Shaping a nanobody against a Fromanvirus minor tail protein

A methionine sits in a short loop of the Fromanvirus minor tail protein, its flexible, nonpolar side chain flanked by a lysine and an asparagine. A nanobody directed at this site was changed step by step, each variant being built from the best design so far and compared with it. All structures and effects on binding came from computation, not from experiment.

Target sequence, possibly a single domain: MNIVNGPIKSAIGLEPGDFWVKMNFVREITEVTYLPVTQEVRISSNYITAHGKSSDVHVISAYEQVKTLLLPEGDV

Starting nanobody: EVQLVESGGGVVQPGGSLRLSCAASGFTFSSYDMSWVRQAPGKGPEWVSSIDERGRFTLYADSVKGRFTISRDNSKNTLYLQMNSLRPEDTALYYCARDSGYYDSSSGFLLTNHSSQGTLVTVSS

In silico complex, binder last:
């Protein structure tokens, strides 16, 4: 699997199936929810640890810039 | 030049506490997620804990959760690890590392930086 650096996106532009790195782990985004009252985005992600698959949630500003990764060969 | 200097290690009895510090220089500390990694004698490196660039989010290895607390003070360019209820299996050389958030295809790894020194923690009765 070839992983390459993707575009920097505003958090509101993230989509399920995007990948990002946060706190040491490559994460696959599973859900993105815009929270209009606070102008935040709730991001649900999966990641793999030595102990198996894990998930977590991050709530960040809709305008926060997020570094993404691309998996060109993962489309199959 | 990126520099990370760990301190605060020592010898403690089981159940004891230590606080590790990591002094950062040569980069904009507040722009990077940071991690603690440890390496026991004769073993490979083990990720311990991470904190995001603003200190909003933390993550811990299961083996340390509830006992260790990661924190940062961006005004002092310093990362911390508070270690409570220490166990003999926590004995290791502890390193801090900077997480760039980028993947380097030539090396096959996420780009990180850490010092070669670390700080030694020994937990023995």
């Amino acid at each position: 699997m070839n992983i390459v650096n993707g575009p920097i996106k505003s958090a509101i532009g993230l989509e399920p199936g995007d990948f990002w790195v946060k706190m040491n782990f490559v994460r696959e985004i599973t859900e993105v929810t815009y929270l209009p009252v606070t102008q935040e985005v709730r991001i649900s992600s999966n990641y793999i640890t030595a102990h198996g698959k894990s998930s977590d949630v991050h709530v960040i500003s809709a305008y926060e810039q997020v570094k993404t990764l691309l998996l060109p060969e993962g489309d199959v | 030049e990126v520099q990370l200097v760990e301190s605060g290690g020592g010898v403690v009895q089981p159940g004891g506490s230590l606080r590790l510090s990591c002094a950062a220089s040569g980069f904009t500390f507040s722009s990077y997620d940071m991690s603690w990694v440890r390496q026991a004698p004769g073993k490979g490196p083990e990720w311990v804990s991470s904190i995001d660039e603003r200190g909003r989010f933390t993550l811990y290895a299961d083996s340390v959760k509830g006992r260790f607390t990661i924190s940062r003070d961006n005004s002092k360019n310093t990362l911390y690890l508070q270690m409570n209820s220490l166990r003999p299996e926590d004995t290791a050389l502890y390193y801090c590392a900077r997480d760039s958030g980028y993947y380097d295809s030539s090396s096959g790894f996420l780009l990180t930086n850490h010092s070669s020194q670390g700080t030694l923690v020994t937990v023995s009765s």

Residues are numbered sequentially along each chain, not by an antibody scheme. They belong to the binder unless identified as the target's.

Step 1 combined Phe57→Ser and Tyr102→Ser. Phe57, in the second binding loop, lay against target Met23, His58 and Ile60, and Tyr102, in the third, against target Asn5 and Lys67. With both changes present, the binder's hold was predicted to loosen, and they were dropped. Ser57 reached only the methionine, Ser102 hardly met the target, and the salt bridge from Arg54 moved from target Glu64 to Glu40. Two small hydroxyl side chains probably could not replace the surface buried by two rings.

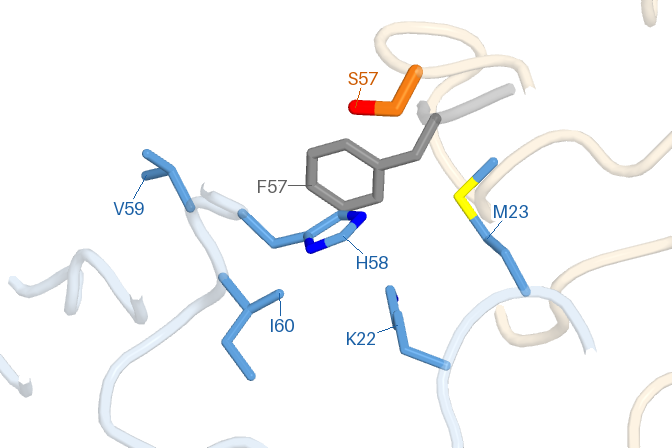
Phe57→Ser beside target Met23, His58 and Ile60, with the old side chain gray, the new one orange and target residues blue. Here and below, any dashes link polar atoms that lie close in one sampled model; the text counts only contacts that most of the models share.

Step 2 replaced the same two rings with longer, flexible chains, Phe57→Met and Tyr102→Gln. This binder was predicted to stick far worse than the best design so far. It could not be placed reliably on the target, so no contacts were available to explain the loss.

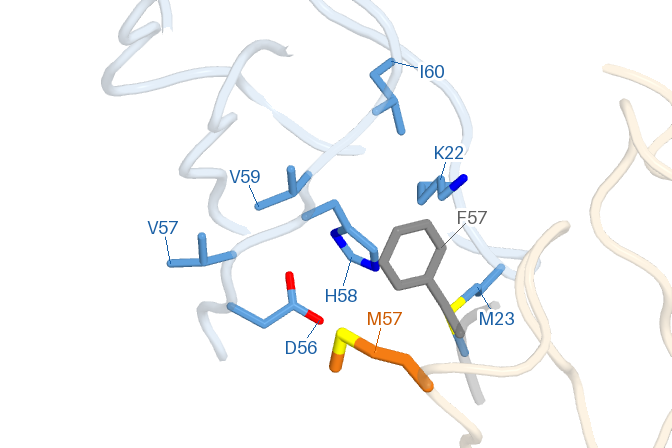
Phe57→Met beside target Met23, His58 and Ile60.

Step 3 made Asp33→Leu and Ile51→Leu. Asp33 formed a salt bridge with target Lys22, rested on target Met23 and hydrogen-bonded to its backbone, while Ile51 only grazed that methionine. The pair seemed to diminish predicted affinity greatly, and no dependable complex emerged. Leucine resembles aspartate in shape but can make neither polar interaction, a plausible cause.

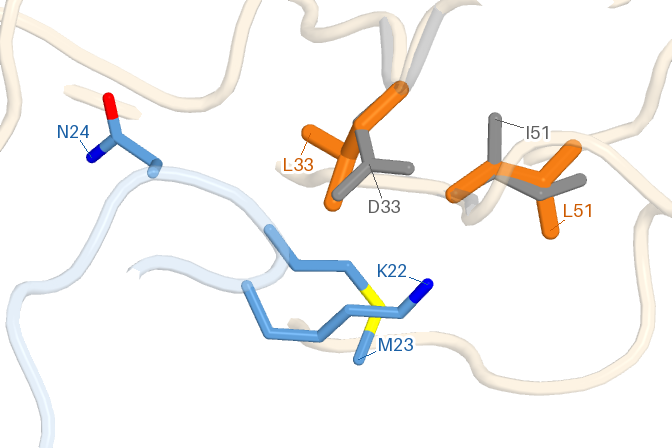
Asp33→Leu and Ile51→Leu, laid onto the earlier pose, near target Lys22, Met23 and Asn24.

Step 4 altered two neighbours of target Met23 through Asp33→Asn and Phe57→Tyr. The modelled grip loosened sharply, and the binder's position became uncertain. Removing a charge near target Lys22, adding a hydroxyl to a largely nonpolar contact, or both may have been responsible.

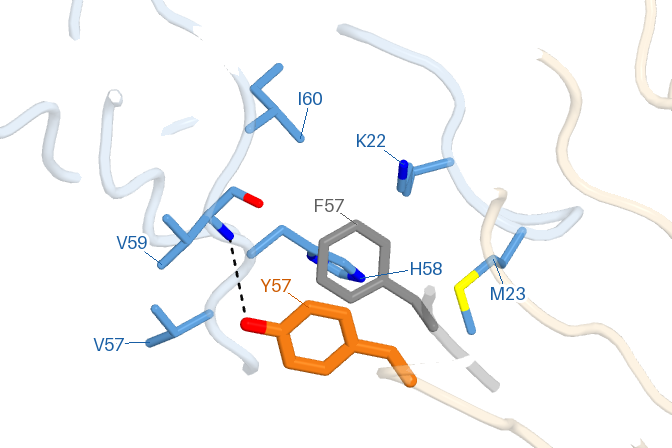
Phe57→Tyr near target Met23, His58 and Ile60.

Step 5 brought together Thr58→Ile, Asp99→Trp and Leu110→Ile. Thr58 scarcely reached target Met23, Asp99 hydrogen-bonded to the backbone of target Asn24, and Leu110 leaned on that asparagine. With these changes in place, the predicted hold tightened, and all three were carried forward.

Trp99 now lay against target Val21, Lys67 and Leu69, whereas Ile58 remained peripheral and Ile110 had no lasting contact. Ser35 gained a hydrogen bond to target Asn24, and Ser50 one to the backbone of target Met23. Target Lys22 lost its salt bridge with Asp33 but came to touch Phe57. The broad indole probably helped by covering nonpolar surface on the target's strands, though it was never tested alone.

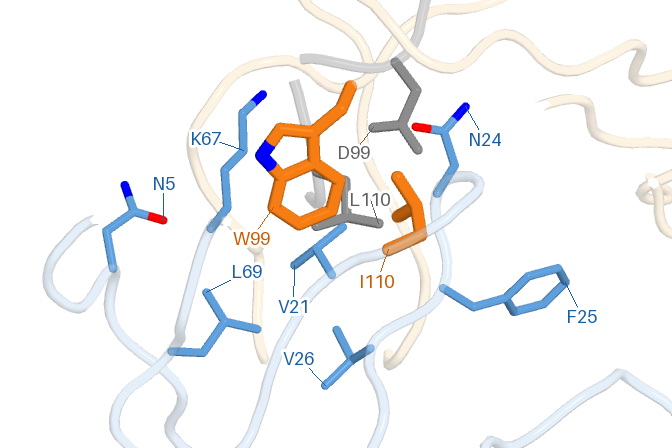
Asp99→Trp and Leu110→Ile with target Val21, Asn24, Lys67 and Leu69.

Step 6 made Glu53→Ser and Phe57→Arg. Glu53 paired with target Lys22 while lying near the like charge of target Glu64, and Phe57 touched the same lysine. The resulting binder was expected to stick far worse than the best design so far, and it had no trustworthy placement. Removing an acid and adding a base beside a lysine may have outweighed any relief of repulsion between the glutamates.

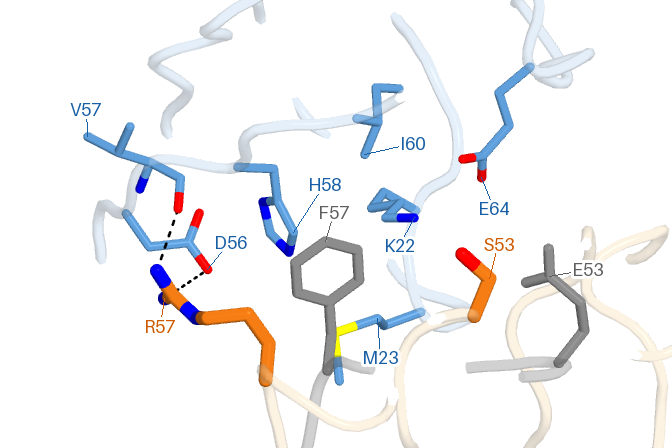
Glu53→Ser and Phe57→Arg with target Lys22, Met23, Ile60 and Glu64.

Step 7 paired Arg56→Ala with Phe57→Trp. Arg56, next to the ring on target Met23, formed a salt bridge with target Glu64 despite the nearby positive charge of target Lys22. The changes seemed to cut computed affinity severely, leaving the binding geometry unresolved. The missing salt bridge and an oversized ring were both possible causes.

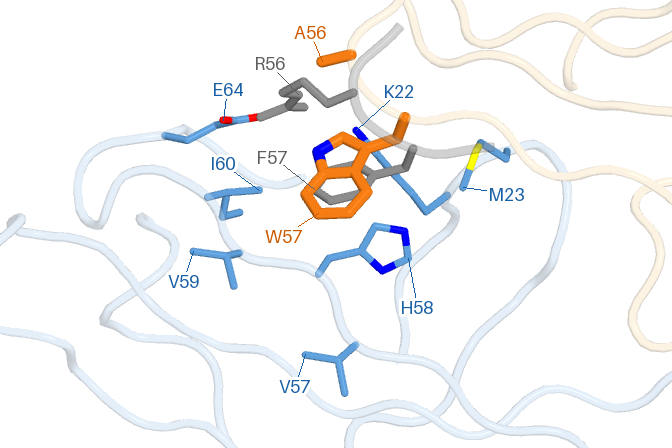
Arg56→Ala and Phe57→Trp with target Lys22, Met23, His58 and Glu64.

Step 8 made Ile51→Thr, at the fringe of target Met23, and Arg56→Gln, at the bridge to target Glu64. The variant's predicted grip loosened greatly, with no convincing arrangement of the two proteins. Glutamine cannot supply arginine's charge, and the smaller, more polar threonine may also have supported the loop less well.

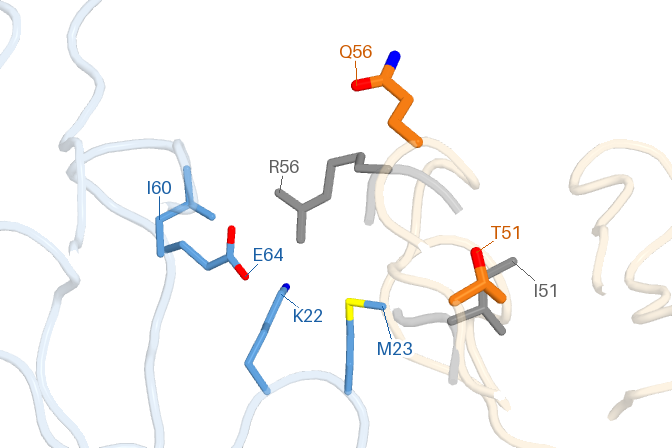
Ile51→Thr and Arg56→Gln with target Lys22, Met23, Ile60 and Glu64.

Step 9 combined Phe57→Met and Ile58→Phe. The former residue covered target Lys22, Met23, His58 and Ile60, while the latter only brushed the methionine. With the ring thus moved one position along, the hold was predicted to slacken greatly, and the complex could not be modelled with confidence. Both variants containing Met57 had now fared badly, suggesting that a flexible chain was a poor substitute for the flat ring, although each carried a second change.

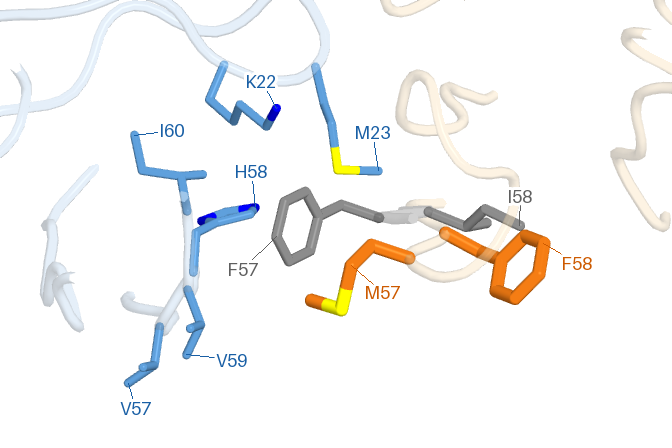
Phe57→Met and Ile58→Phe near target Lys22, Met23, His58 and Ile60.

Step 10 made Asp33→Tyr and Ile110→Ser. Asp33 still hydrogen-bonded to the backbone of target Met23, and Ile110 had no regular partner. This binder was computed to stick far worse than the best design so far and found no clear position. As with leucine and asparagine at position 33, the result was consistent with a need for a compact carboxylate there.

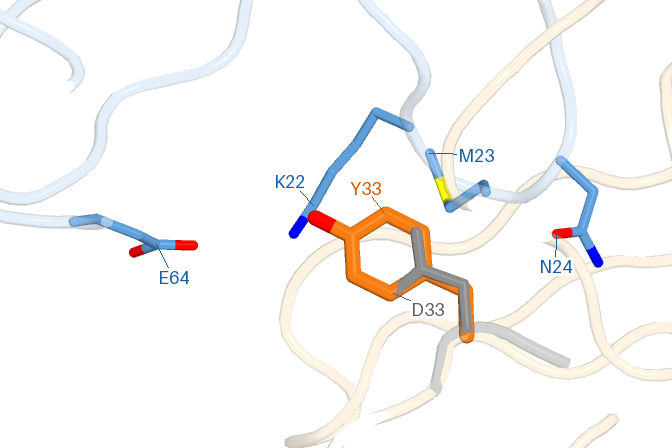
Asp33→Tyr, laid onto the earlier pose, near target Lys22, Met23 and Asn24.

Step 11 introduced Arg98→Tyr and Tyr103→Phe. Arg98 lay just within reach of target Asn24, and Tyr103 rested on target Ile3 and Val26. The pair seemed to enhance predicted affinity and was kept. Tyr98 stayed marginal, and Phe103 retained only the isoleucine contact. Elsewhere, Phe109 met target Ile48, while Leu111 settled on target Val26 and formed a main-chain hydrogen bond with the backbone of target Asn24. The changed residues' own contacts did not explain the gain, which may have come from a repositioned third loop.

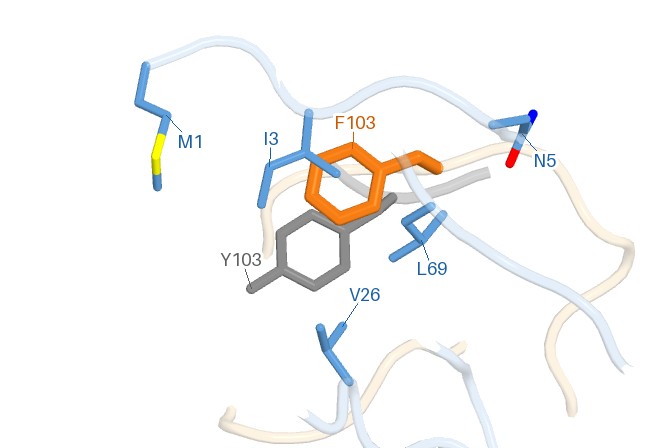
Tyr103→Phe among target Ile3, Asn5, Val26 and Leu69.

Step 12 made Tyr102→Gly and Phe109→Leu. Tyr102 by now had no persistent contact, and Phe109 lay across target Ile48, Thr49 and Ala50. The modelled grip tightened, and this variant became the best design so far. Leu109 kept the same partners, Gly102 skimmed target Asn5, and Phe103 gained target Val4. Glycine may have let the loop bend closer, or leucine may have fitted its patch more comfortably.

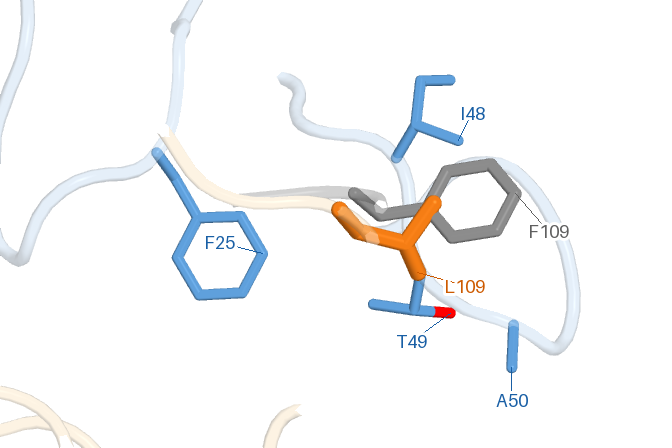
Phe109→Leu beside target Ile48, Thr49 and Ala50.

Step 13 combined Tyr32→Ile and Leu111→Phe. Tyr32 grazed target Lys67, while Leu111 touched target Val21 and Val26 and held the backbone bond to target Asn24. With these changes present, the predicted hold loosened, and neither was kept. Neither new residue engaged the target steadily, Phe103 exchanged target Val4 for Val26, and Leu109 lost target Thr49. The larger ring at 111 probably fitted poorly and drew its backbone away.

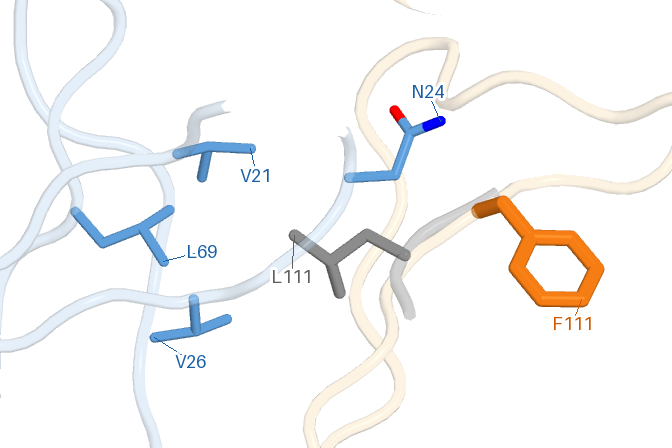
Leu111→Phe with target Val21, Asn24, Val26 and Leu69.

Step 14 made Asp52→Leu and Arg54→Asn, replacing residues that formed salt bridges with target Lys22 and Glu64, respectively. The binder bearing them was predicted to stick far worse than the best design so far. No reliable complex was obtained, plausibly because the paired charges had helped orient the second loop.

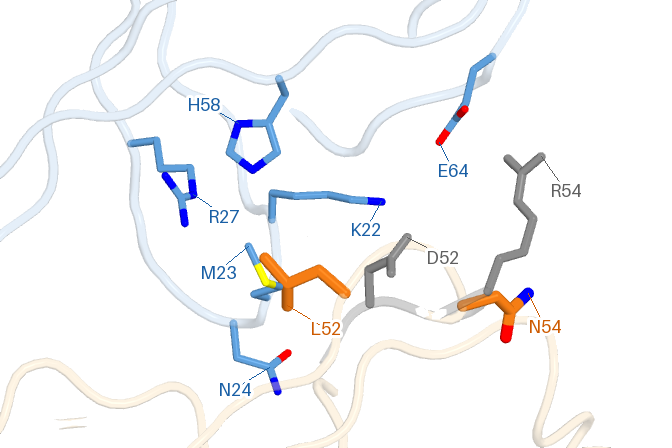
Asp52→Leu and Arg54→Asn, laid onto the earlier pose, with target Lys22, Met23 and Glu64.

Step 15 made Ser50→Tyr and Arg56→Gly. Ser50 sat against target Met23 and hydrogen-bonded to its backbone, and Arg56 paired with target Glu64. The changes seemed to reduce modelled affinity steeply, leaving the binder's orientation in doubt. Tyrosine may have crowded the methionine, and glycine, like alanine and glutamine before it, removed the charge at 56.

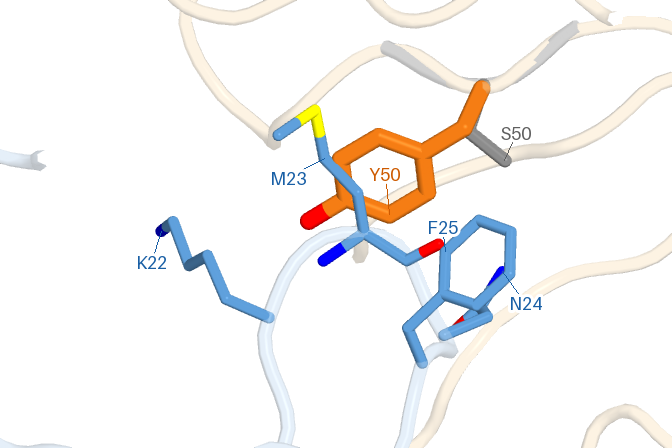
Ser50→Tyr, laid onto the earlier pose, near target Met23, Asn24 and Phe25.

Step 16 paired Arg54→Thr with Leu59→Tyr. Arg54 bridged to target Glu64, and Leu59 nestled among target Met23, Phe25 and Tyr47. The computed grip loosened greatly, and no credible placement remained. A lost charge pair, or a bulky phenol in the space that had held leucine, could account for this.

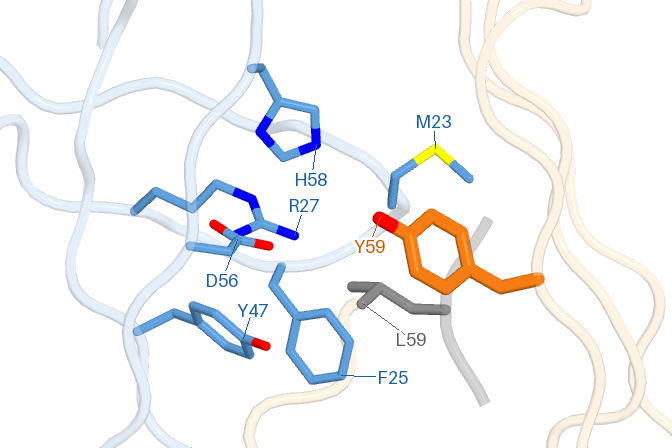
Leu59→Tyr among target Met23, Phe25 and Tyr47.

Step 17 made Ser35→Ile and Leu109→Trp. Ser35 hydrogen-bonded to target Asn24, and Leu109 spanned target Ile48, Thr49 and Ala50. With both in place, the hold was predicted to weaken sharply. Ile35 touched the asparagine without a hydrogen bond, and Trp109 retained only target Ile48. An amide left without its partner and a ring too large for its patch may each have contributed.

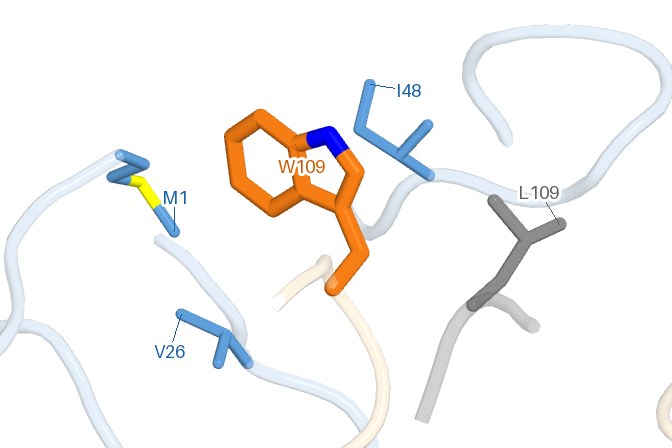
Leu109→Trp near target Val26 and Ile48, with the old binder laid onto the new pose.

Step 18 combined Met34→Val and Glu53→Ile. Met34 hardly met target Asn24, while Glu53 paired with target Lys22. This binder was expected to stick worse than the best design so far. Val34 remained marginal and Ile53 merely brushed target Glu64. Arg56 lost its bridge to that glutamate, and Phe57 left the lysine, suggesting that Glu53 had helped organize its neighbours.

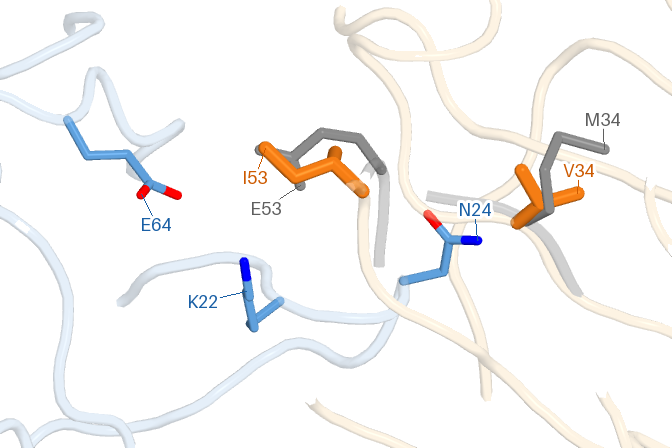
Met34→Val and Glu53→Ile with target Lys22, Asn24 and Glu64.

The best design overall was that of step 12, which had a confidently modelled interface and was predicted to bind far better than the start. It carried Thr58→Ile, Arg98→Tyr, Asp99→Trp, Tyr102→Gly, Tyr103→Phe, Phe109→Leu and Leu110→Ile.

Final sequence: EVQLVESGGGVVQPGGSLRLSCAASGFTFSSYDMSWVRQAPGKGPEWVSSIDERGRFILYADSVKGRFTISRDNSKNTLYLQMNSLRPEDTALYYCAYWSGGFDSSSGLILTNHSSQGTLVTVSS

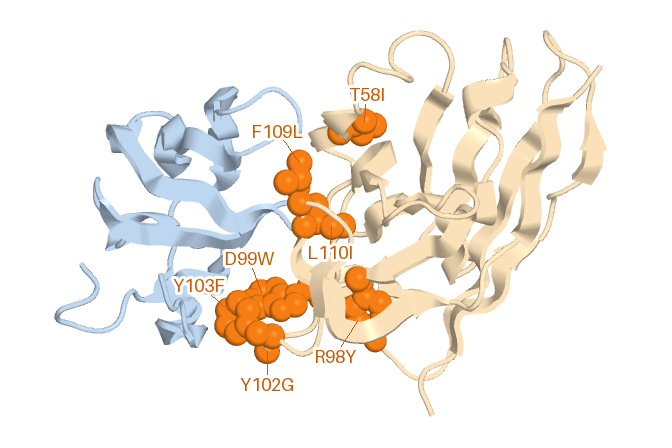
The final complex, with the target pale blue, the binder pale orange and side chains that differ from the start as orange spheres.

Because changes always came in groups, preferences at single positions remain inferences. The predictions favored surrounding target Met23 with a phenyl ring at 57 and leucine at 59, while the small polar side chains of Asp33 and Ser50 bonded to its backbone and Ser35 to target Asn24. They also favored matched charges, with Asp52 and Glu53 facing target Lys22, and Arg54 and Arg56 facing target Glu64.

The room for predicted improvement lay mainly in and around the third loop. There the favored arrangement was nonpolar, with Trp99 over target Val21, Lys67 and Leu69, Phe103 against target Ile3 and Val4, Leu109 on target Ile48 through Ala50, and Leu111 close enough to pair its backbone with that of target Asn24. The predictions argued against replacing Phe57 or Asp33, neutralizing the second loop's charges, or putting bulkier side chains at 35, 50, 59, 109 and 111.